Side-chain replacements in a nanobody against a HicA-family toxin

The target was a HicA-family addiction module toxin from Candidatus Atribacteria bacterium HGW-Atribacteria-1.

Target sequence: MSKYPIISGKRLIKALLKEGYIVYKGRRGKLGKGSHVSMKHPNNNRIITIVPNTSKDITKGLLATIRRQLNLSKEEFIKILSNS

Starting nanobody, numbered sequentially along its chain: QVQLVESGGGSVQPGESLRLSCQASGRSSSLDAMAWYRQAPGKQRELVARIAYRGGTTYGDSAWGRFTISRDNTRNTVYLQMTSLNVEDTAVYYCNGLDYDEDDDDPIYEYWGRGTQVTVSS

Predicted starting complex, target first:
Amino acid sequence: MSKYPIISGKRLIKALLKEGYIVYKGRRGKLGKGSHVSMKHPNNNRIITIVPNTSKDITKGLLATIRRQLNLSKEEFIKILSNS
Amino acid sequence: QVQLVESGGGSVQPGESLRLSCQASGRSSSLDAMAWYRQAPGKQRELVARIAYRGGTTYGDSAWGRFTISRDNTRNTVYLQMTSLNVEDTAVYYCNGLDYDEDDDDPIYEYWGRGTQVTVSS
């Protein structure tokens, strides 16, 4: 059962930064022109995601994708989203 | 405008400890992440440690097991406790701050302090 809160892309980025995820430019570089932000786990550079840099709410499907890419349990992810 | 001000640098002998502090001024809220970098003579600047608002930490290779980063969000301050110092730790240590302003189209703001000198010599 999915209990994801409603959250925008920009607020998700800030929530992840507060938890310790790192903004970076991937091998593609300059793709962060207000469209998407690449983020990685602080201690495992193979755990990465890309979050839309948008004021619009993220769909539940995309939230689930981001959660899985970050290797987070649903409970862990919901806690991060609630701390935004 | 955010300004980062380092303190606590100085000269010590090998094996001694130092505690660096960095305070962010010019804003009331804490930065999303803060870090310490260092640059030794003739070397590239390298990450020493990073700490997120909620306490998640990352340590660079040079800090392993000897340095501890911490922060006090109510004082907008980050600390680096350095122990078992050796000559190779001689460097300028720079405070770094990062904030994501979700109200801005170009939202990522990075701040650097002027640095504080740490010298380890016998």

Every structure and binding outcome here was predicted by computation, and none was measured in an assay.

We began in the binder's CDR2, changing arginine 50 to glutamate. The arginine had rested against Ile22, in a target loop. Under this replacement, predicted affinity went down sharply. The mutant had no reliable pose, so we could only infer that this site disfavored a shorter, oppositely charged side chain.

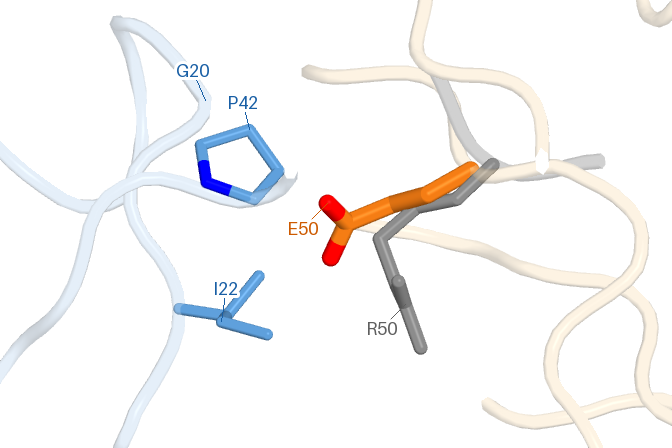
Arginine 50 to glutamate near target Gly20, Ile22 and Pro42, with the old side chain gray, the new one orange and target residues blue. Only one of the repeated predictions is pictured each time, with dashes for its possible hydrogen bonds; the text follows the consensus of the predictions, so the two can differ.

The next mutant took arginine 50 to valine, offering the target's Ile22 a small hydrophobic neighbor. Per the model, binding moved far downward relative to the incumbent, our best design so far, which was still the starting one. Again the pose was uncertain. An added negative charge could not explain both losses, so the arginine itself probably supplied something.

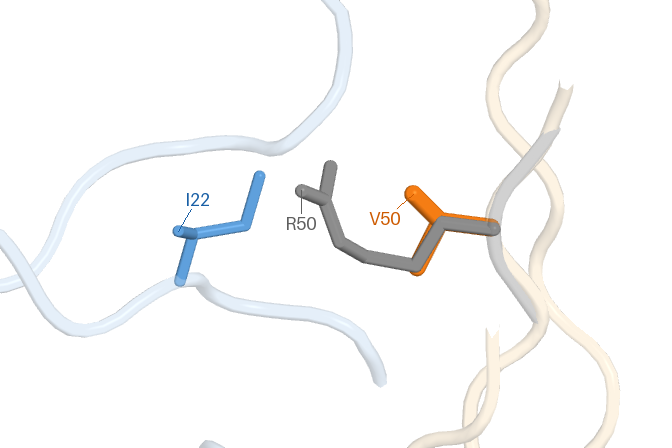
Arginine 50 to valine beside target Ile22, with the mutant laid onto the earlier design's pose.

In CDR3 we changed aspartate 104 to glutamate, at a residue whose backbone hydrogen-bonded to the target's Lys10. By the model's reckoning, this mutant bound about as well as the incumbent, which stayed. The bond survived, plausibly because a main-chain contact depends little on side-chain length.

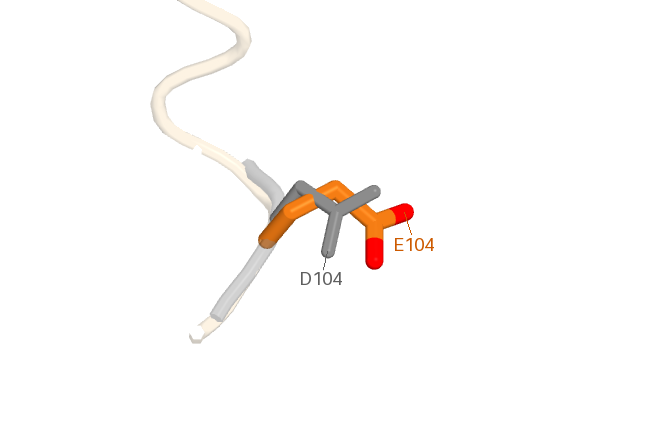
Aspartate 104 to glutamate, with no target residue close enough to be drawn.

Also in CDR3, we took aspartate 99 to tyrosine. The aspartate had formed a salt bridge with Lys14 on a target helix. Carrying tyrosine, the binder was greatly improved in predicted binding and became the incumbent. Yet the ring only grazed Lys14, and the binder's Arg54 lost its packing and salt bridge with the target's Glu19. The contacts did not explain the gain.

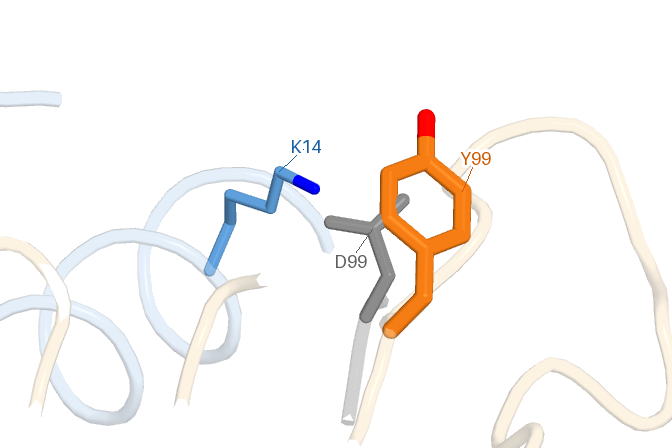
Aspartate 99 to tyrosine beside target Lys14.

Then came a pair: aspartate 32 to asparagine in CDR1, and tyrosine 53 to methionine in CDR2. The aspartate had packed against the target's Lys14 and formed a salt bridge with it, while the tyrosine lay against its Lys18. With both on the binder, computed binding was far down against the incumbent, and no dependable pose emerged. Losing the charge, the ring or both could have been responsible.

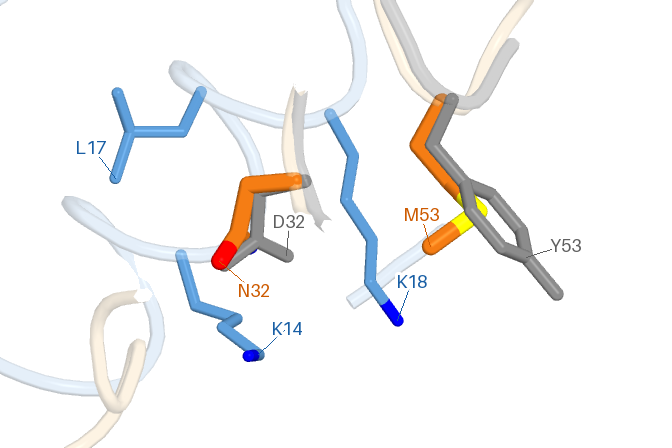
Aspartate 32 to asparagine and tyrosine 53 to methionine near target Lys14, Leu17 and Lys18, with the mutant laid onto the earlier design's pose.

We next changed aspartate 32 to glycine alone, removing the side chain that paired with the target's Lys14. Under this replacement, expected affinity fell steeply, and the model could not place the binder with confidence. The lost salt bridge was a likely cause, though glycine may also have loosened the loop.

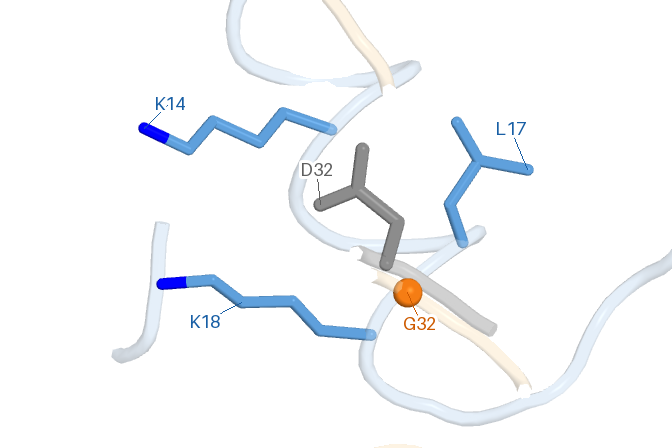
Aspartate 32 to glycine near target Lys14, Leu17 and Lys18.

Back in CDR3, we took aspartate 105 to glutamate, where the binder only brushed the target's Asn53. Per the model, binding moved neither up nor down appreciably, and we kept the incumbent. Glutamate made the same glancing contact, suggesting that its extra length found nothing useful.

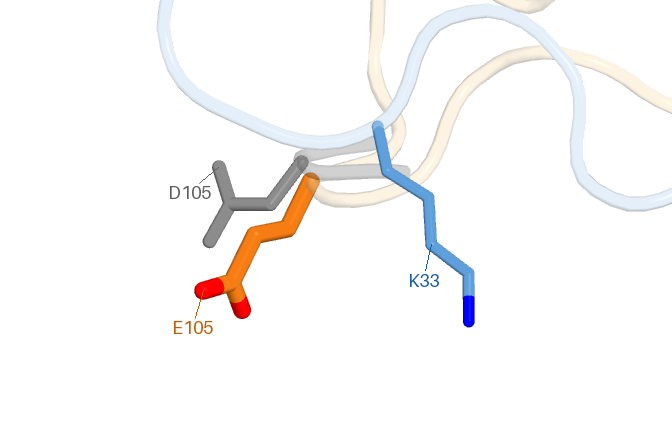
Aspartate 105 to glutamate, with target Lys33 drawn.

The next replacement was alanine 52 to lysine in CDR2. The alanine had lightly touched the target from Leu17 through Gly20. By the model's reckoning, this mutant was a much weaker binder than the incumbent, and it lacked a trustworthy pose. A long, positive side chain probably fitted badly so close to the target's helix end and its Lys18.

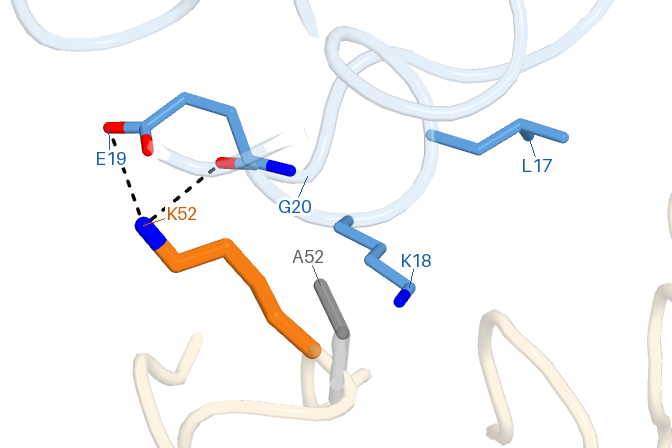
Alanine 52 to lysine near target Leu17, Lys18, Glu19 and Gly20.

We then changed tyrosine 100 to lysine. This CDR3 tyrosine had lain along the target helix against Lys10, Ile13, Lys14 and Leu17, hydrogen-bonding to Asn53 and, through its backbone, to Lys14. Carrying lysine, the binder was severely impaired in predicted binding. Most contacts persisted, but position 100 no longer packed on Leu17. Elsewhere, binder Asp32 reached Leu17, Asp105 formed a salt bridge with target Lys10, and Pro107 met target Lys33. These apparently could not offset losing a broad ring and placing a positive charge among lysines.

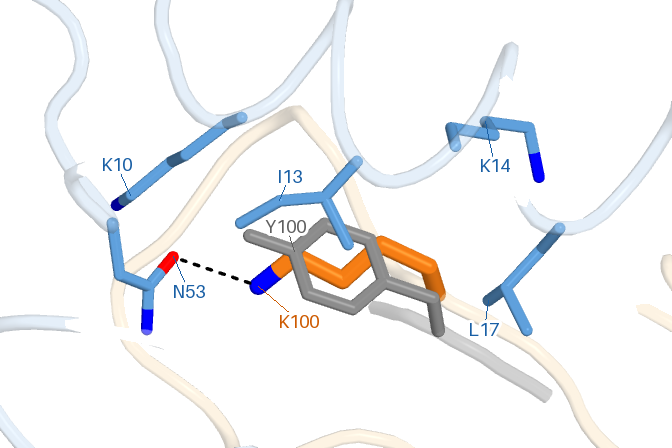
Tyrosine 100 to lysine among target Lys10, Ile13, Lys14, Leu17 and Asn53.

Another mutant took aspartate 32 to serine, putting a small hydroxyl in place of the charge paired with the target's Lys14. With serine on the binder, modelled binding was down against the incumbent, though less drastically than with glycine. Serine packed on the target's Leu17 instead. The binder's Tyr100 traded its hydrogen bonds to target Lys14 and Asn53 for one to the Lys10 backbone, and the binder's Glu102 stopped packing on Lys14. The aspartate may therefore have helped hold that lysine where CDR3 could use it.

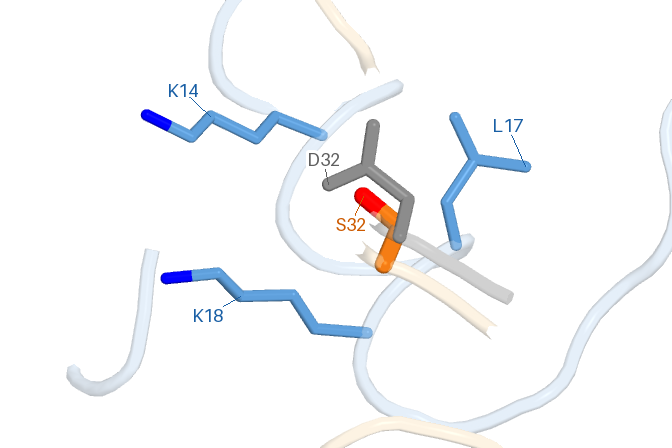
Aspartate 32 to serine near target Lys14, Leu17 and Lys18.

We also changed tyrosine 100 to glycine, taking away the ring that spanned the target helix from Lys10 to Leu17. Under this replacement, computed affinity dropped heavily, with no credible pose. Glycine added no charge, so the missing aromatic surface was the likeliest cause shared with the lysine mutant.

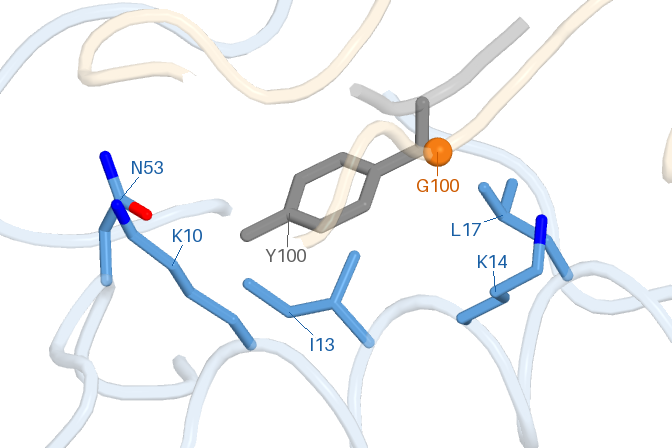
Tyrosine 100 to glycine among target Lys10, Ile13, Lys14, Leu17 and Asn53.

Next we took arginine 50 to tyrosine, at the contact with the target's Ile22. Per the model, binding moved far downward from the incumbent. The tyrosine packed on target Gly20 and Ile22 and hydrogen-bonded to the Tyr21 backbone, while the binder's Asp32 picked up Leu17. These added contacts left the loss unexplained, although arginine's charge or flexible reach may have mattered.

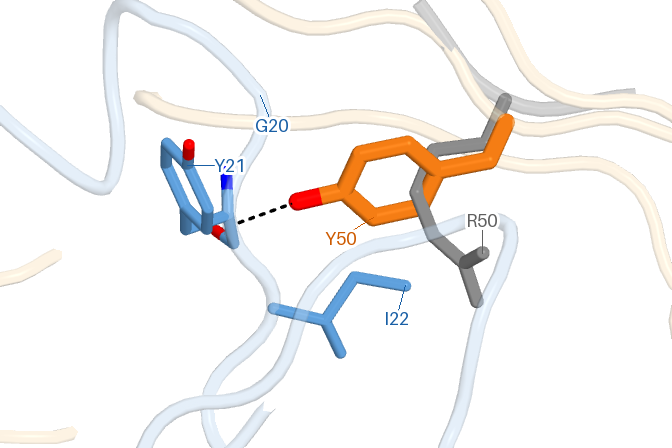
Arginine 50 to tyrosine near target Gly20, Tyr21 and Ile22.

In CDR1 we changed alanine 33 to glutamine. The alanine had made no consistent contact with the target. By the model's reckoning, this mutant was a stronger binder than the incumbent, and it took over, with Tyr99 retained. Glutamine packed on the target's Leu17 and hydrogen-bonded to the backbone of Leu17 and Tyr21. Its amide probably reached main-chain groups left available where the helix gave way to a loop.

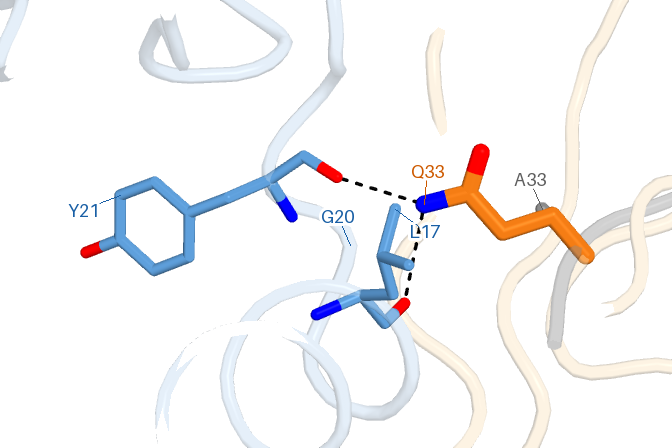
Alanine 33 to glutamine near target Leu17, Gly20 and Tyr21.

The next mutant combined aspartate 32 to histidine with arginine 54 to methionine. The aspartate had its salt bridge to the target's Lys14. The CDR2 arginine had packed on target Lys18, Glu19 and Asn83, hydrogen-bonded to the Asn83 backbone and shared a main-chain hydrogen bond with Lys18, despite their like charges. Carrying both replacements, the binder was badly impaired in predicted binding. Histidine packed on Lys14 and Lys18 without a salt bridge, while methionine kept the Lys18 and Glu19 contacts but lost Asn83. The binder's Tyr100 lost its backbone bond to Lys14, and its Glu102 swapped packing on that lysine for a salt bridge. Either replacement could have caused the decline.

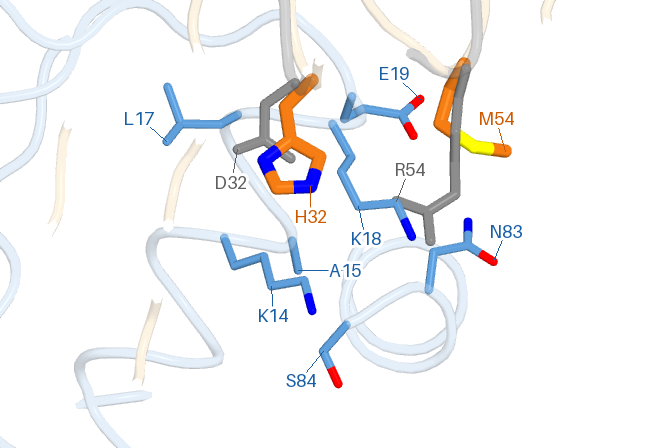
Aspartate 32 to histidine and arginine 54 to methionine near target Lys14, Leu17, Lys18, Glu19 and Asn83.

We then took glutamine 33 to tyrosine, replacing the amide that bonded to the target backbone at Leu17 and Tyr21. With tyrosine on the binder, expected binding was down against the incumbent. The ring packed on target Leu17 and Ile22, and the binder's Asp32 also met Leu17, but the hydrogen bonds were gone. Those bonds seemed worth more than the extra packing.

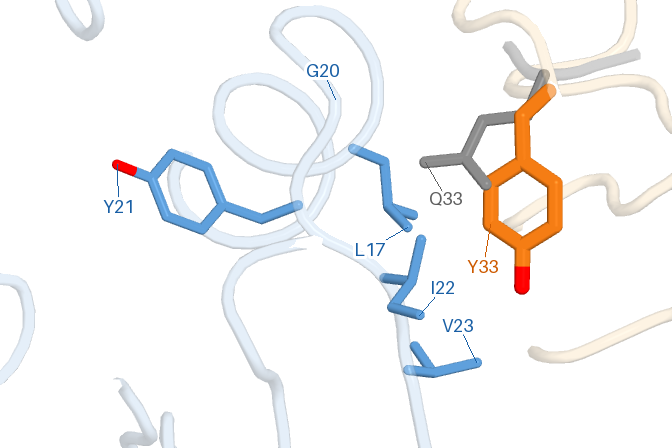
Glutamine 33 to tyrosine near target Leu17, Gly20, Tyr21, Ile22 and Val23.

Another pair changed glycine 56 to alanine in CDR2 and isoleucine 108 to tryptophan in CDR3. The glycine had skimmed the target's Glu19, and the isoleucine had packed on its Val23 and Leu31. Under these replacements, predicted affinity went up, and this mutant became the incumbent. Alanine only brushed Glu19 and Gly20. Tryptophan kept the isoleucine's partners and added target Ile13, Leu17 and Val37, while binder Thr58 and Leu98 stopped packing on target Pro42 and Leu17, respectively. Fuller coverage of a hydrophobic patch was a plausible reason, but neither replacement was tested alone.

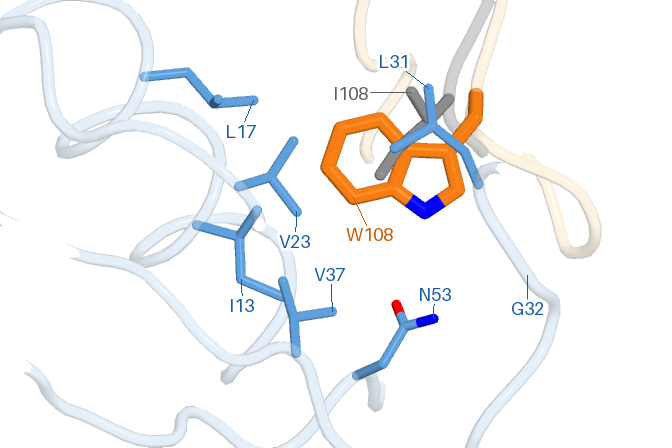
Isoleucine 108 to tryptophan among target Ile13, Leu17, Val23, Leu31 and Val37.

On this background we revisited aspartate 105 to glutamate, with the aspartate now just touching the target's Lys10. Per the model, binding stayed roughly level, and the incumbent remained. The contact was still slight, as we might expect at the edge of an interface.

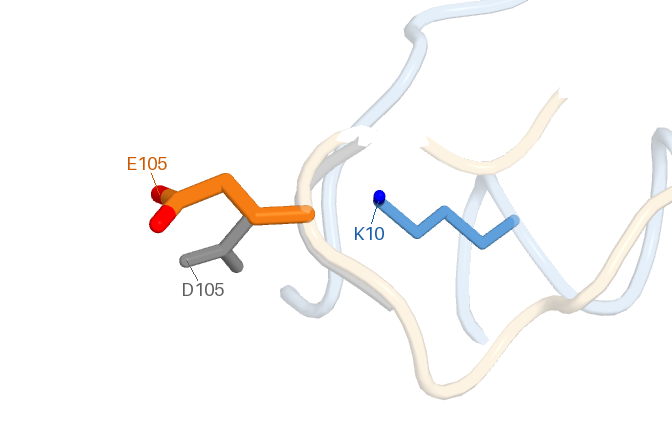
Aspartate 105 to glutamate near target Lys10.

We also revisited arginine 50 to tyrosine, with the arginine still against the target's Ile22. By the model's reckoning, this mutant was a far weaker binder than the incumbent. Tyrosine kept that packing, and the binder's Asp32 gained target Leu17. The binder's Gln33, however, left Leu17 and Tyr21 to pack on Ile22 and hydrogen-bond to the target's Val23 backbone. That shift may have contributed, but it could not be the whole reason, since tyrosine had also fared poorly before Gln33 was present.

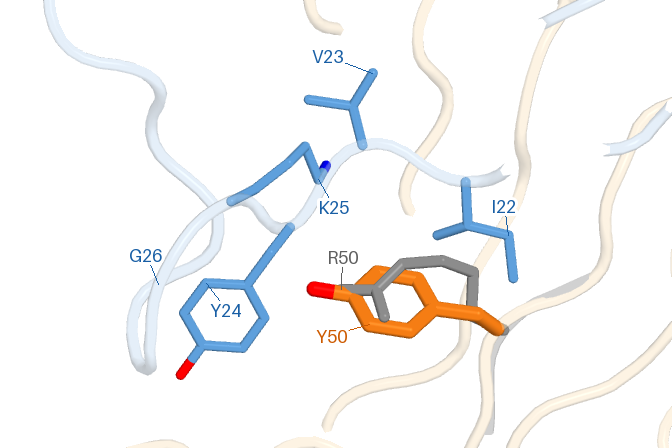
Arginine 50 to tyrosine near target Ile22, Val23, Tyr24, Lys25 and Gly26, with the old binder laid onto the new pose.

The best design therefore carried alanine 33 to glutamine, glycine 56 to alanine, aspartate 99 to tyrosine and isoleucine 108 to tryptophan. It was predicted to bind far better than the start, with a confidently modelled interface.

Final sequence: QVQLVESGGGSVQPGESLRLSCQASGRSSSLDQMAWYRQAPGKQRELVARIAYRGATTYGDSAWGRFTISRDNTRNTVYLQMTSLNVEDTAVYYCNGLYYDEDDDDPWYEYWGRGTQVTVSS

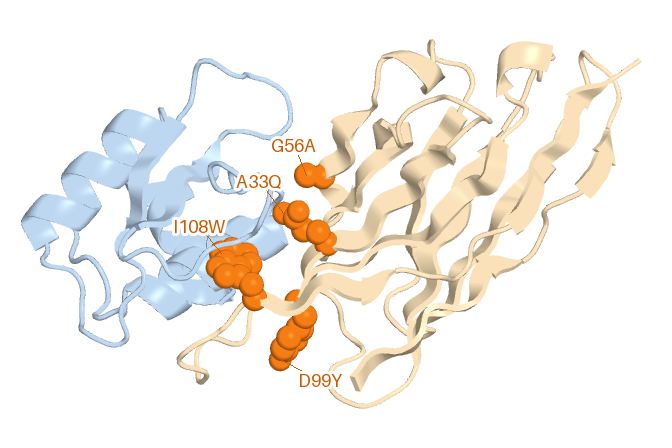
The final complex, with the target pale blue, the binder pale orange and the side chains that differ from the start as orange spheres.

So what did this target want? Along its lysine-rich helix, the predictions favored a binder with aspartate at 32 to pair with Lys14 and tyrosine at 100 to cover Ile13 and Leu17. They favored glutamine at 33 to reach the target backbone, and arginine at 50 beside target Ile22. Tryptophan at 108, over the target's hydrophobic patch, was favored together with alanine at 56. Tyrosine beat aspartate at 99 despite giving up a salt bridge, so acidic residues were not preferred everywhere.

Around that core, binder Glu102, Glu110 and Arg54 formed modelled salt bridges with target Arg11, Lys25 and Glu19, respectively, and binder Tyr53 lay on target Lys18, though none was tested singly. Binder positions 104 and 105 accepted either acid. The predictions argued against lysine at 52, lysine or glycine at 100, tyrosine in place of glutamine at 33, removing the acid at 32, and every replacement tried at 50, even one that added contacts.